# Editing a minibinder against acylphosphatase

The target is an acylphosphatase from Chlamydiota, a member of a family of small enzymes that hydrolyze acyl phosphates.

Target sequence: MKEIIQLHAVFKGNVQGVFFRQHIKEYAEKLNVKGYVKNLKNGSVEMIAISDKQTLQTLLDQIIKKPGQGSISNIEKNYSKQNLKKFENFEILY

The starting binder has 83 residues and three helices: MSFVELARQLGRELRRLAAGIDDPKLRRMFKEMGQAERELVRASRAYERGEPGASFAKVQEAARRFEQAHDRTVEEVIRLLAQ

Predicted starting complex, target first:
Amino acid sequence: MKEIIQLHAVFKGNVQGVFFRQHIKEYAEKLNVKGYVKNLKNGSVEMIAISDKQTLQTLLDQIIKKPGQGSISNIEKNYSKQNLKKFENFEILY
Amino acid sequence: MSFVELARQLGRELRRLAAGIDDPKLRRMFKEMGQAERELVRASRAYERGEPGASFAKVQEAARRFEQAHDRTVEEVIRLLAQ
Repeated sequence: MKEIIQLHAVFKGNVQGVFFRQHIKEYAEKLNVKGYVKNLKNGSVEMIAISDKQTLQTLLDQIIKKPGQGSISNIEKNYSKQNLKKFENFEILY
Repeated sequence: MSFVELARQLGRELRRLAAGIDDPKLRRMFKEMGQAERELVRASRAYERGEPGASFAKVQEAARRFEQAHDRTVEEVIRLLAQ
């Protein structure tokens, strides 16, 4: 049984105003990944994703390979095993 | 899902969330969002049909304008529901 962990990612670039959050949600739902995605005031997009590491790597690779109409200039990533919140689904937060 | 389908889904979900709120500022925000949605539909149709002056850049700009209007409206709905 694979260990469940958290990925905290902050996507930088032209990622707001291009339906980027909706694209991420679609990928996460297809992979049955729980968590959220949110626009930050500094123009970046924050994601919290909960799953096994391989699935989280797959999710991140899909986002990078097909970011929709946006462009990603940098991703800040942090994996954690502590204090995992439980999510019932993957949601866009505002 | 296409930009048009995404915009329509977002609009429906937000109107459902805001059901029962009677606020003049919110009504103006929904009107502006509806205008942005119509512009996105118009730009998308023109691009699909190959009309003179159409381009994907215009579709993308209309989508950006819709998303900005939608996000502003969501923030106001959340603020009103928290009161």

The site centers on a target loop, Q16 to F19, and the helix after it, which carries R21, Q22, H23 and E26. Target residues N39, Q69 and Y94 lie around it.

Nothing here is measured in a lab: structures and binding outcomes are all predictions. Each mutant is built on the current lead, the best design so far, and compared with it.

## L6P, R64P and E67A

Prolines replace binder L6, which rests on target F19 from helix 1, and R64, which meets target G17 from helix 3. Alanine replaces E67, which hydrogen bonds to the backbone of target G17 and F19 and forms a salt bridge with target R21.

The predicted loss is large, and no reliable bound arrangement emerges. Proline disrupts helices and alanine cannot make glutamate's polar contacts, so any of the edits could be responsible.

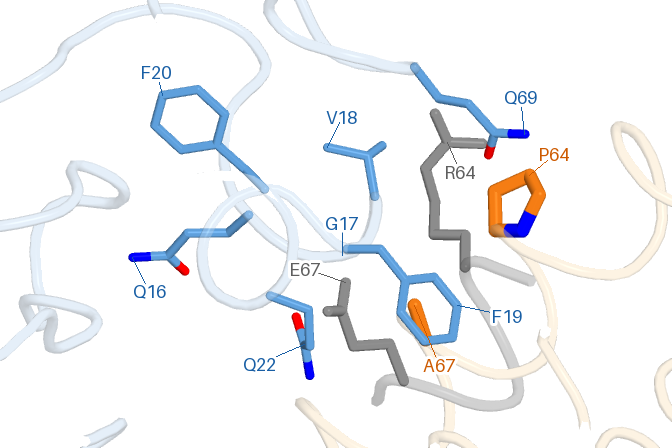
Binder edits E67A and R64P near target G17 and F19, with old side chains gray, new ones orange and target residues blue. Each close-up shows one of several predicted models, with close polar atoms joined by dashes; the discussion ignores those that don't recur across predictions.

## E67K

This edit reverses the charge of the binder glutamate that engages the target's loop backbone and R21.

Computed binding goes down sharply, leaving the binder's placement uncertain. Lysine cannot accept hydrogen bonds from backbone NH groups, and it probably repels the arginine too.

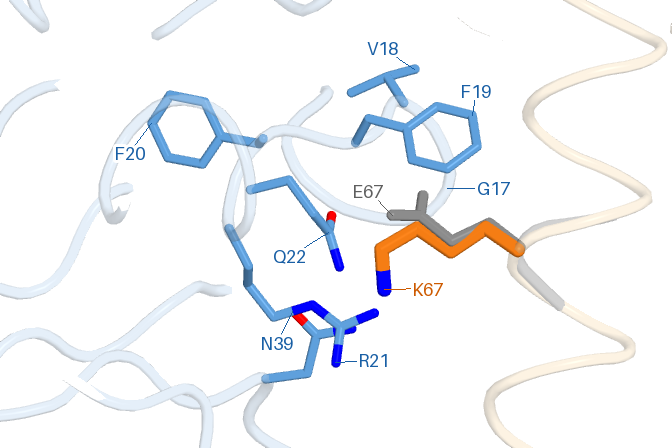
E67K overlaid on the lead's pose, near target G17, F19 and R21.

## L10H, F56Y and D71L

In the lead, binder L10 lies against target F19 and Q22, F56 leans on target Q69, and D71 pairs with target R21.

The mutant underperforms badly in silico and has no dependable pose. A polar histidine beside a phenyl ring and a missing salt bridge are both plausible causes.

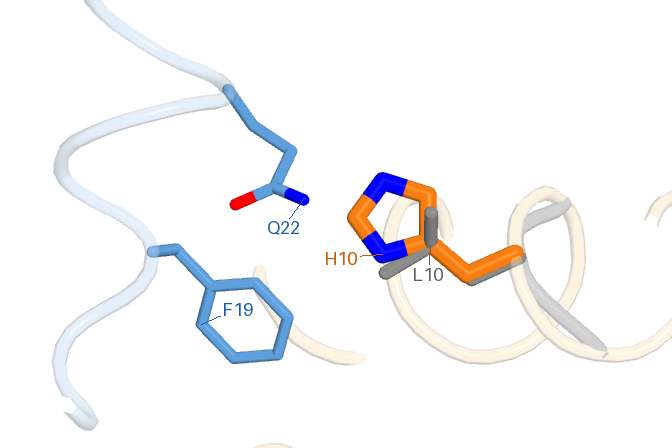
L10H overlaid on the lead's pose, beside target F19 and Q22.

## L10R, F56K and Q60M

Positive charges replace binder L10, on target F19 and Q22, and F56, on target Q69. Methionine replaces Q60, which grazes target V18.

The predicted effect is negative. R10 holds only target Q22, K56 just brushes target Q69, and M60 makes only faint contacts. Binder E67 and H70 also stop packing against target F19 and Y94, respectively, suggesting a generally looser fit.

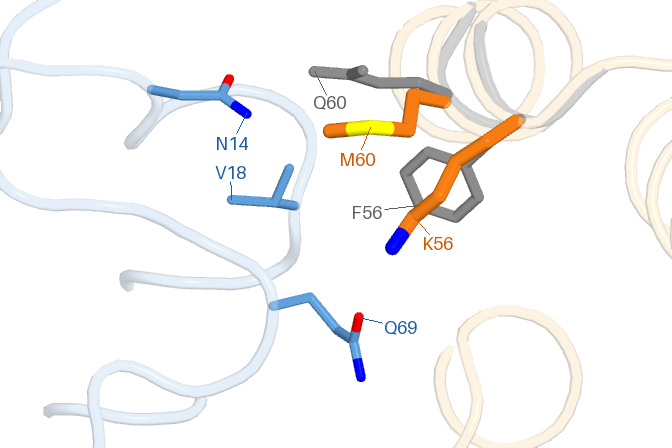
Q60M and F56K near target N14, V18 and Q69, with the old binder overlaid on the new pose.

## Q60F

Binder Q60, at the edge of target V18, becomes an aromatic residue.

The result is a predicted loss. F60 does settle against target V18, so the contacts do not explain the outcome.

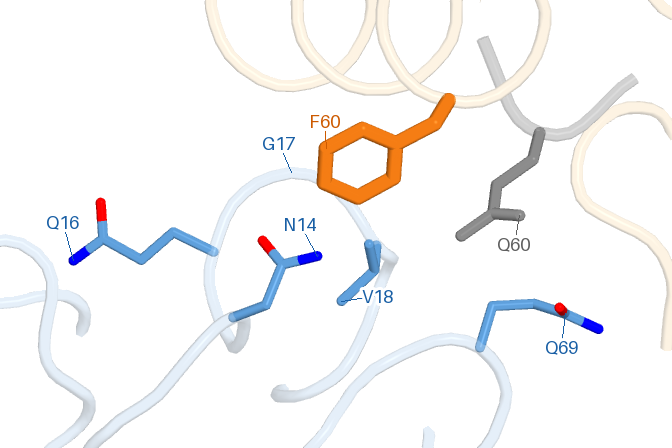
Q60F near target N14, V18 and Q69.

## F66I

Binder F66, in helix 3, presses against target F19. Isoleucine is also hydrophobic, but smaller and branched.

Computed binding goes down. I66 hardly reaches target F19, and packing also lapses between binder F56 and target Q69 and between binder E67 and target F19. The larger ring probably helps seat the whole helix.

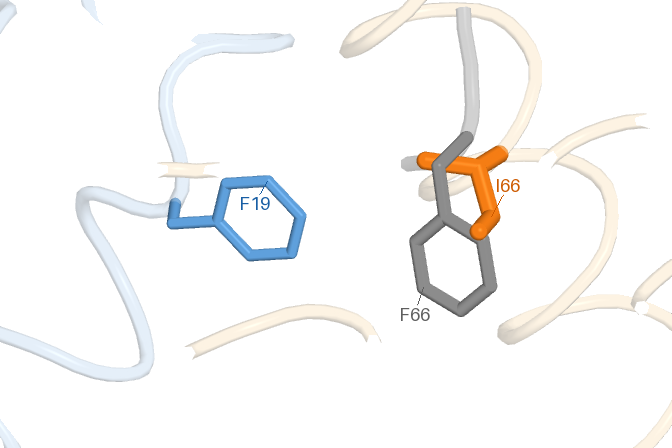
F66I beside target F19.

## F3Q, D71L and V74T

Binder F3 covers target F19 and Q69, D71 pairs with target R21, and V74 sits against target Y94.

A large predicted loss follows, with no trustworthy complex. Making hydrophobic contacts polar while removing a salt bridge may weaken the interface, though no single edit can be blamed.

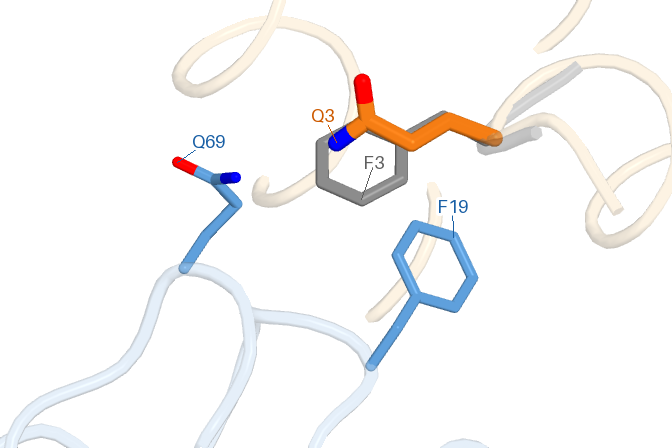
F3Q overlaid on the lead's pose, near target F19 and Q69.

## R64T, E67V and D71Y

These edits run along binder helix 3, where R64 touches target G17 and both E67 and D71 pair with target R21.

The predicted effect is strongly negative, and the pose is unresolved. A likely reason is that the target arginine loses both acidic partners, while valine cannot hydrogen bond to the loop through its side chain.

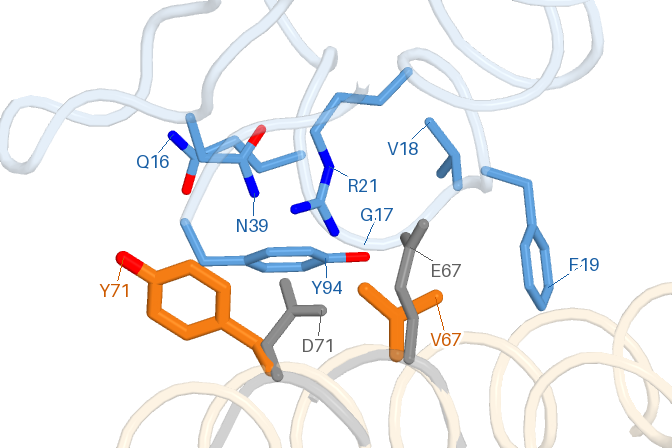
E67V and D71Y overlaid on the lead's pose, near target F19, R21 and Y94.

## F3N, Q60R and A63V

Binder F3 lies on target F19 and Q69. Q60 only skims target V18, as A63 does target G17 and F19.

This mutant outperforms in silico and becomes the current lead, with all three edits carried forward. V63 now fits against target V18 and F19, N3 retains contact with target F19, and R60 lightly touches target N14 and Q69. Valine plausibly fills a gap that alanine leaves, though its contribution is not isolated.

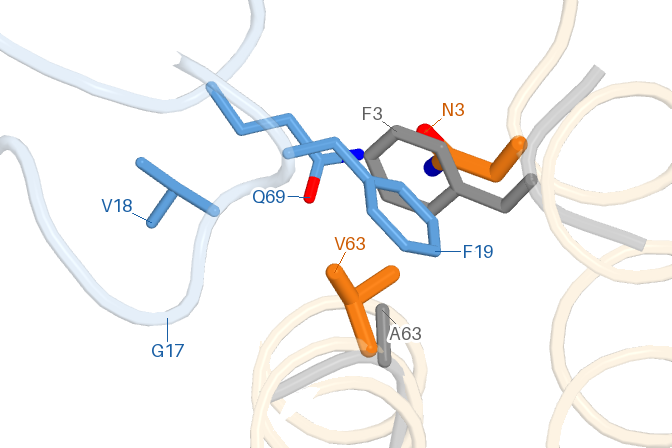
F3N and A63V near target V18, F19 and Q69.

## L10F, E67F and E75R

Phenylalanines replace binder L10, on target F19 and Q22, and E67, which holds the target's loop backbone and R21. Arginine replaces E75, at the fringe of target Y94.

Computed binding falls steeply, and no clear pose remains. Losing the E67 carboxylate is a likely cause, in keeping with E67K, although the other edits cannot be judged separately.

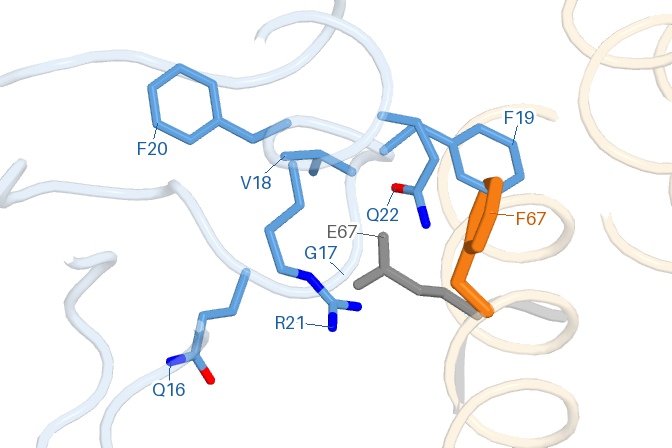
E67F overlaid on the lead's pose, near target G17, F19 and R21.

## A7I, V63I and F66W

Each edit enlarges a binder side chain around target F19. A7 grazes that ring, while V63 and F66 sit against it.

The mutant suffers a large predicted loss and cannot be placed with confidence. The added bulk may crowd the space the target ring needs.

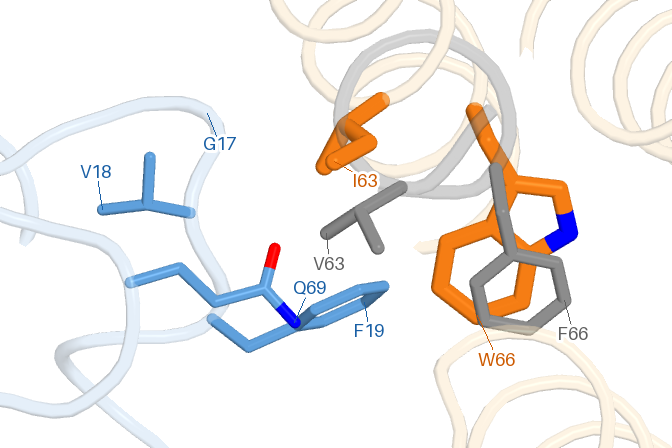
V63I and F66W near target V18 and F19.

## M1A, R64T and D71W

Binder M1 brushes target H23 and E26, and R64 meets target G17. In this lead, D71 both pairs with target R21 and rests on target Y94.

The predicted effect is heavily negative, with no credible pose. Exchanging a small acid for bulky tryptophan is one suspect, and threonine's weak helix preference is another.

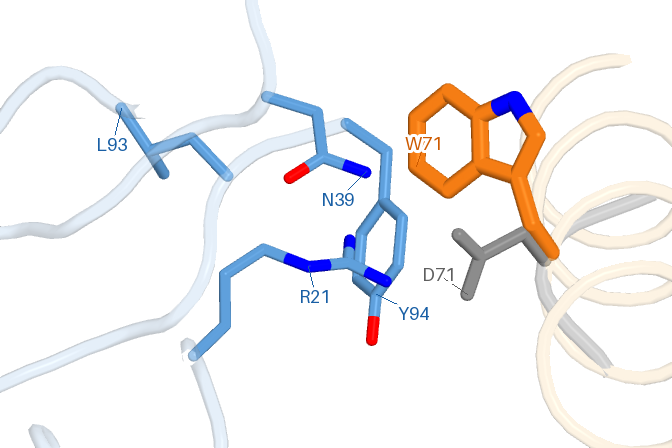
D71W overlaid on the lead's pose, near target R21 and Y94.

## V63A, R64K and V74E

Binder V63, on target V18 and F19, reverts to alanine. R64, on target G17, becomes lysine, and V74, on target Y94, becomes glutamate.

This combination underperforms by a wide margin in silico, and its contacts are uncertain. It may reopen a gap by the loop while putting a charge where a nonpolar surface fits better.

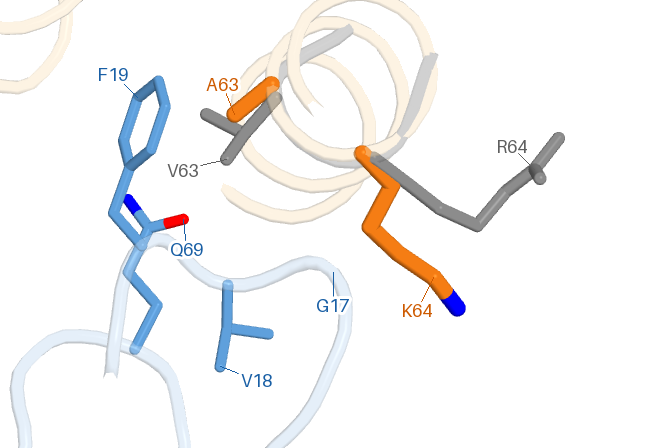
V63A and R64K overlaid on the lead's pose, near target G17, V18 and F19.

## E67N

Binder E67, partner of the target's loop backbone and R21, becomes a shorter, neutral residue that can still hydrogen bond.

The predicted loss is large, with no well-defined complex. Polarity alone appears insufficient: the position probably needs glutamate's negative charge, and perhaps its reach, which fits every replacement tried there.

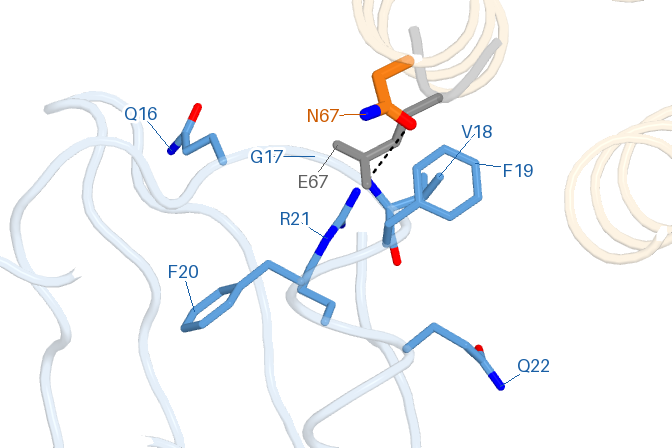
E67N near target G17, F19 and R21.

## M1R

The binder's first residue lies outside the helices and makes glancing contact with target H23 and E26. Here it becomes arginine.

Computed binding is about the same, and the lead stays. R1 finds no stable partner, perhaps because the chain end is mobile.

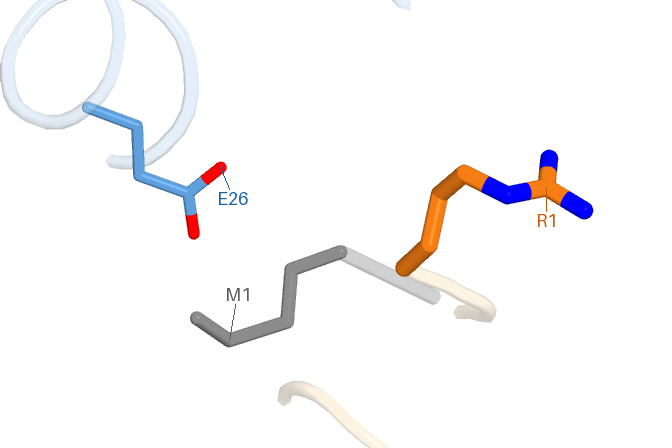
M1R near target E26.

## E75R

Binder E75, in helix 3, scarcely touches target Y94. Its charge is now reversed with no accompanying edits.

The result is a predicted gain, and E75R joins the current lead. R75 still only grazes target Y94, so direct contacts do not explain it. Longer-range electrostatics may play a part. The earlier loss with L10F, E67F and E75R therefore probably comes from one or both phenylalanines.

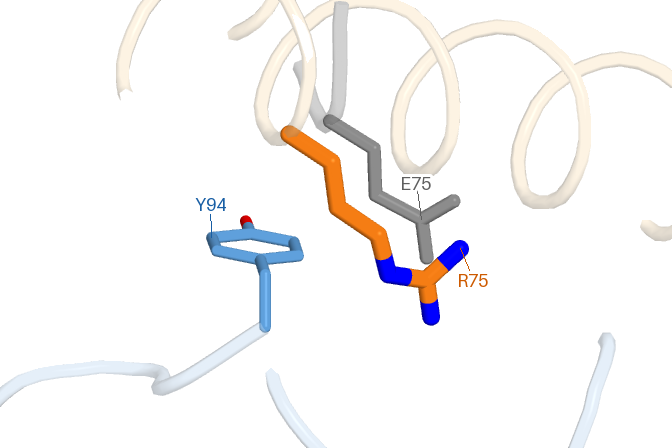
E75R beside target Y94.

## M1R alongside R75

Binder M1, still lightly touching target H23 and E26, becomes arginine in the updated lead.

The predicted effect is roughly neutral, and the edit is not kept. R1 forms a salt bridge with target E26, but binder L40, in helix 2, loses its packing against target F19. The changes may offset each other.

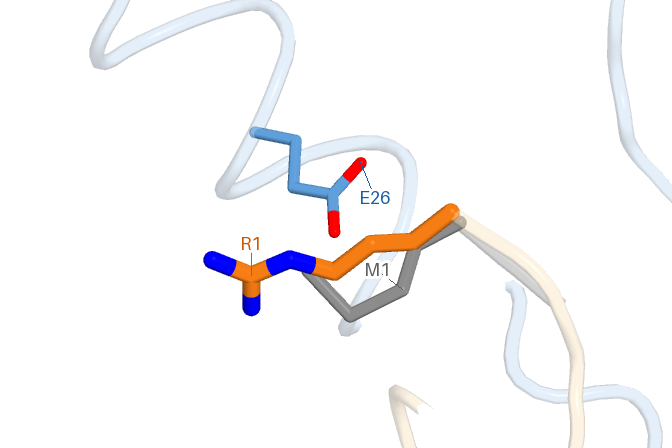
M1R and target E26.

## N3V, L10S and F66W

Binder N3, L10 and F66 all rest against target F19, and L10 also meets target Q22. They become valine, serine and tryptophan.

The outcome is a large predicted loss, with no reliable view of the new contacts. Serine may leave one side of the target ring uncovered while tryptophan crowds another, but the three edits cannot be separated.

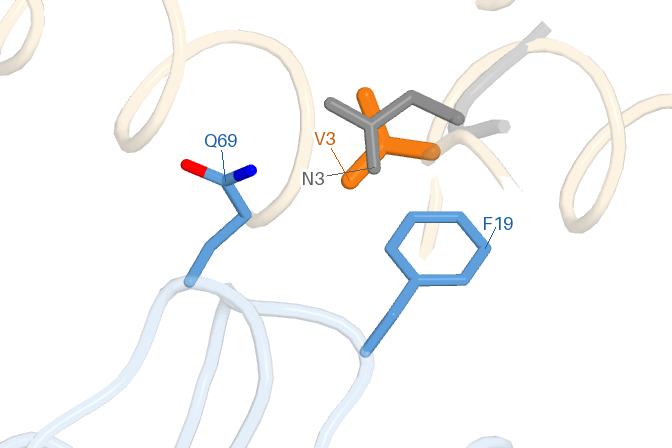
N3V near target F19 and Q69.

## M1R, Q9M and F30L

Arginine again replaces binder M1, which skims target H23 and E26, this time with changes to Q9 in helix 1 and F30 in helix 2. Neither of those touches the target consistently.

Computed binding goes up, and all three edits are kept. R1 pairs with target E26, while M9 and L30 make no lasting target contact. Since M1R alone changes little, the other edits may help through the binder's own fold, but the contacts do not establish this.

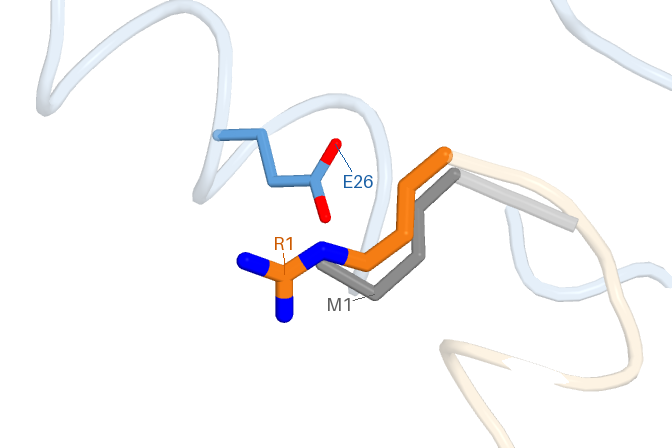
M1R beside target E26.

## The final design

This last mutant is the best overall. It carries M1R, F3N, Q9M, F30L, Q60R, A63V and E75R, far outperforms the starting binder in silico, and has a confidently predicted interface.

Final sequence: RSNVELARMLGRELRRLAAGIDDPKLRRMLKEMGQAERELVRASRAYERGEPGASFAKVREAVRRFEQAHDRTVREVIRLLAQ

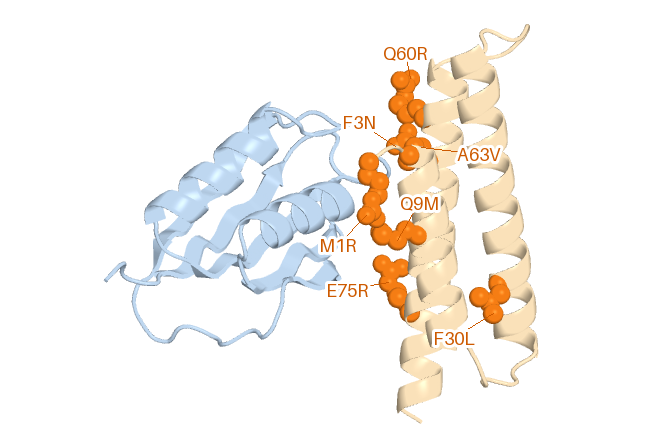
The final complex, with the target pale blue, the binder pale orange and side chains that differ from the start shown as orange spheres.

## What this target wants

The predictions most clearly favor glutamate at binder position 67, where it hydrogen bonds to the backbone of target G17 and F19 and pairs with target R21. Binder D71 gives that arginine a second acidic partner. Every mutant lacking either acid shows a large predicted loss, though only E67 is ever edited alone.

They also favor a close, mostly hydrophobic pocket around target F19, built from binder L6, L10, L40, V63 and F66, with N3 alongside. Elsewhere, binder F56 meets target Q69, R64 meets target G17, and H70, D71, V74 and R75 lie against target Y94 in the final model. Arginine at 75 is the one edit with a predicted gain on its own.

The predictions argue against removing the acids that face target R21 or shrinking binder F66. Less certainly, since these edits come in groups, they also discourage prolines in the contact helices, polar residues at binder positions 10 and 74, and further bulk around target F19.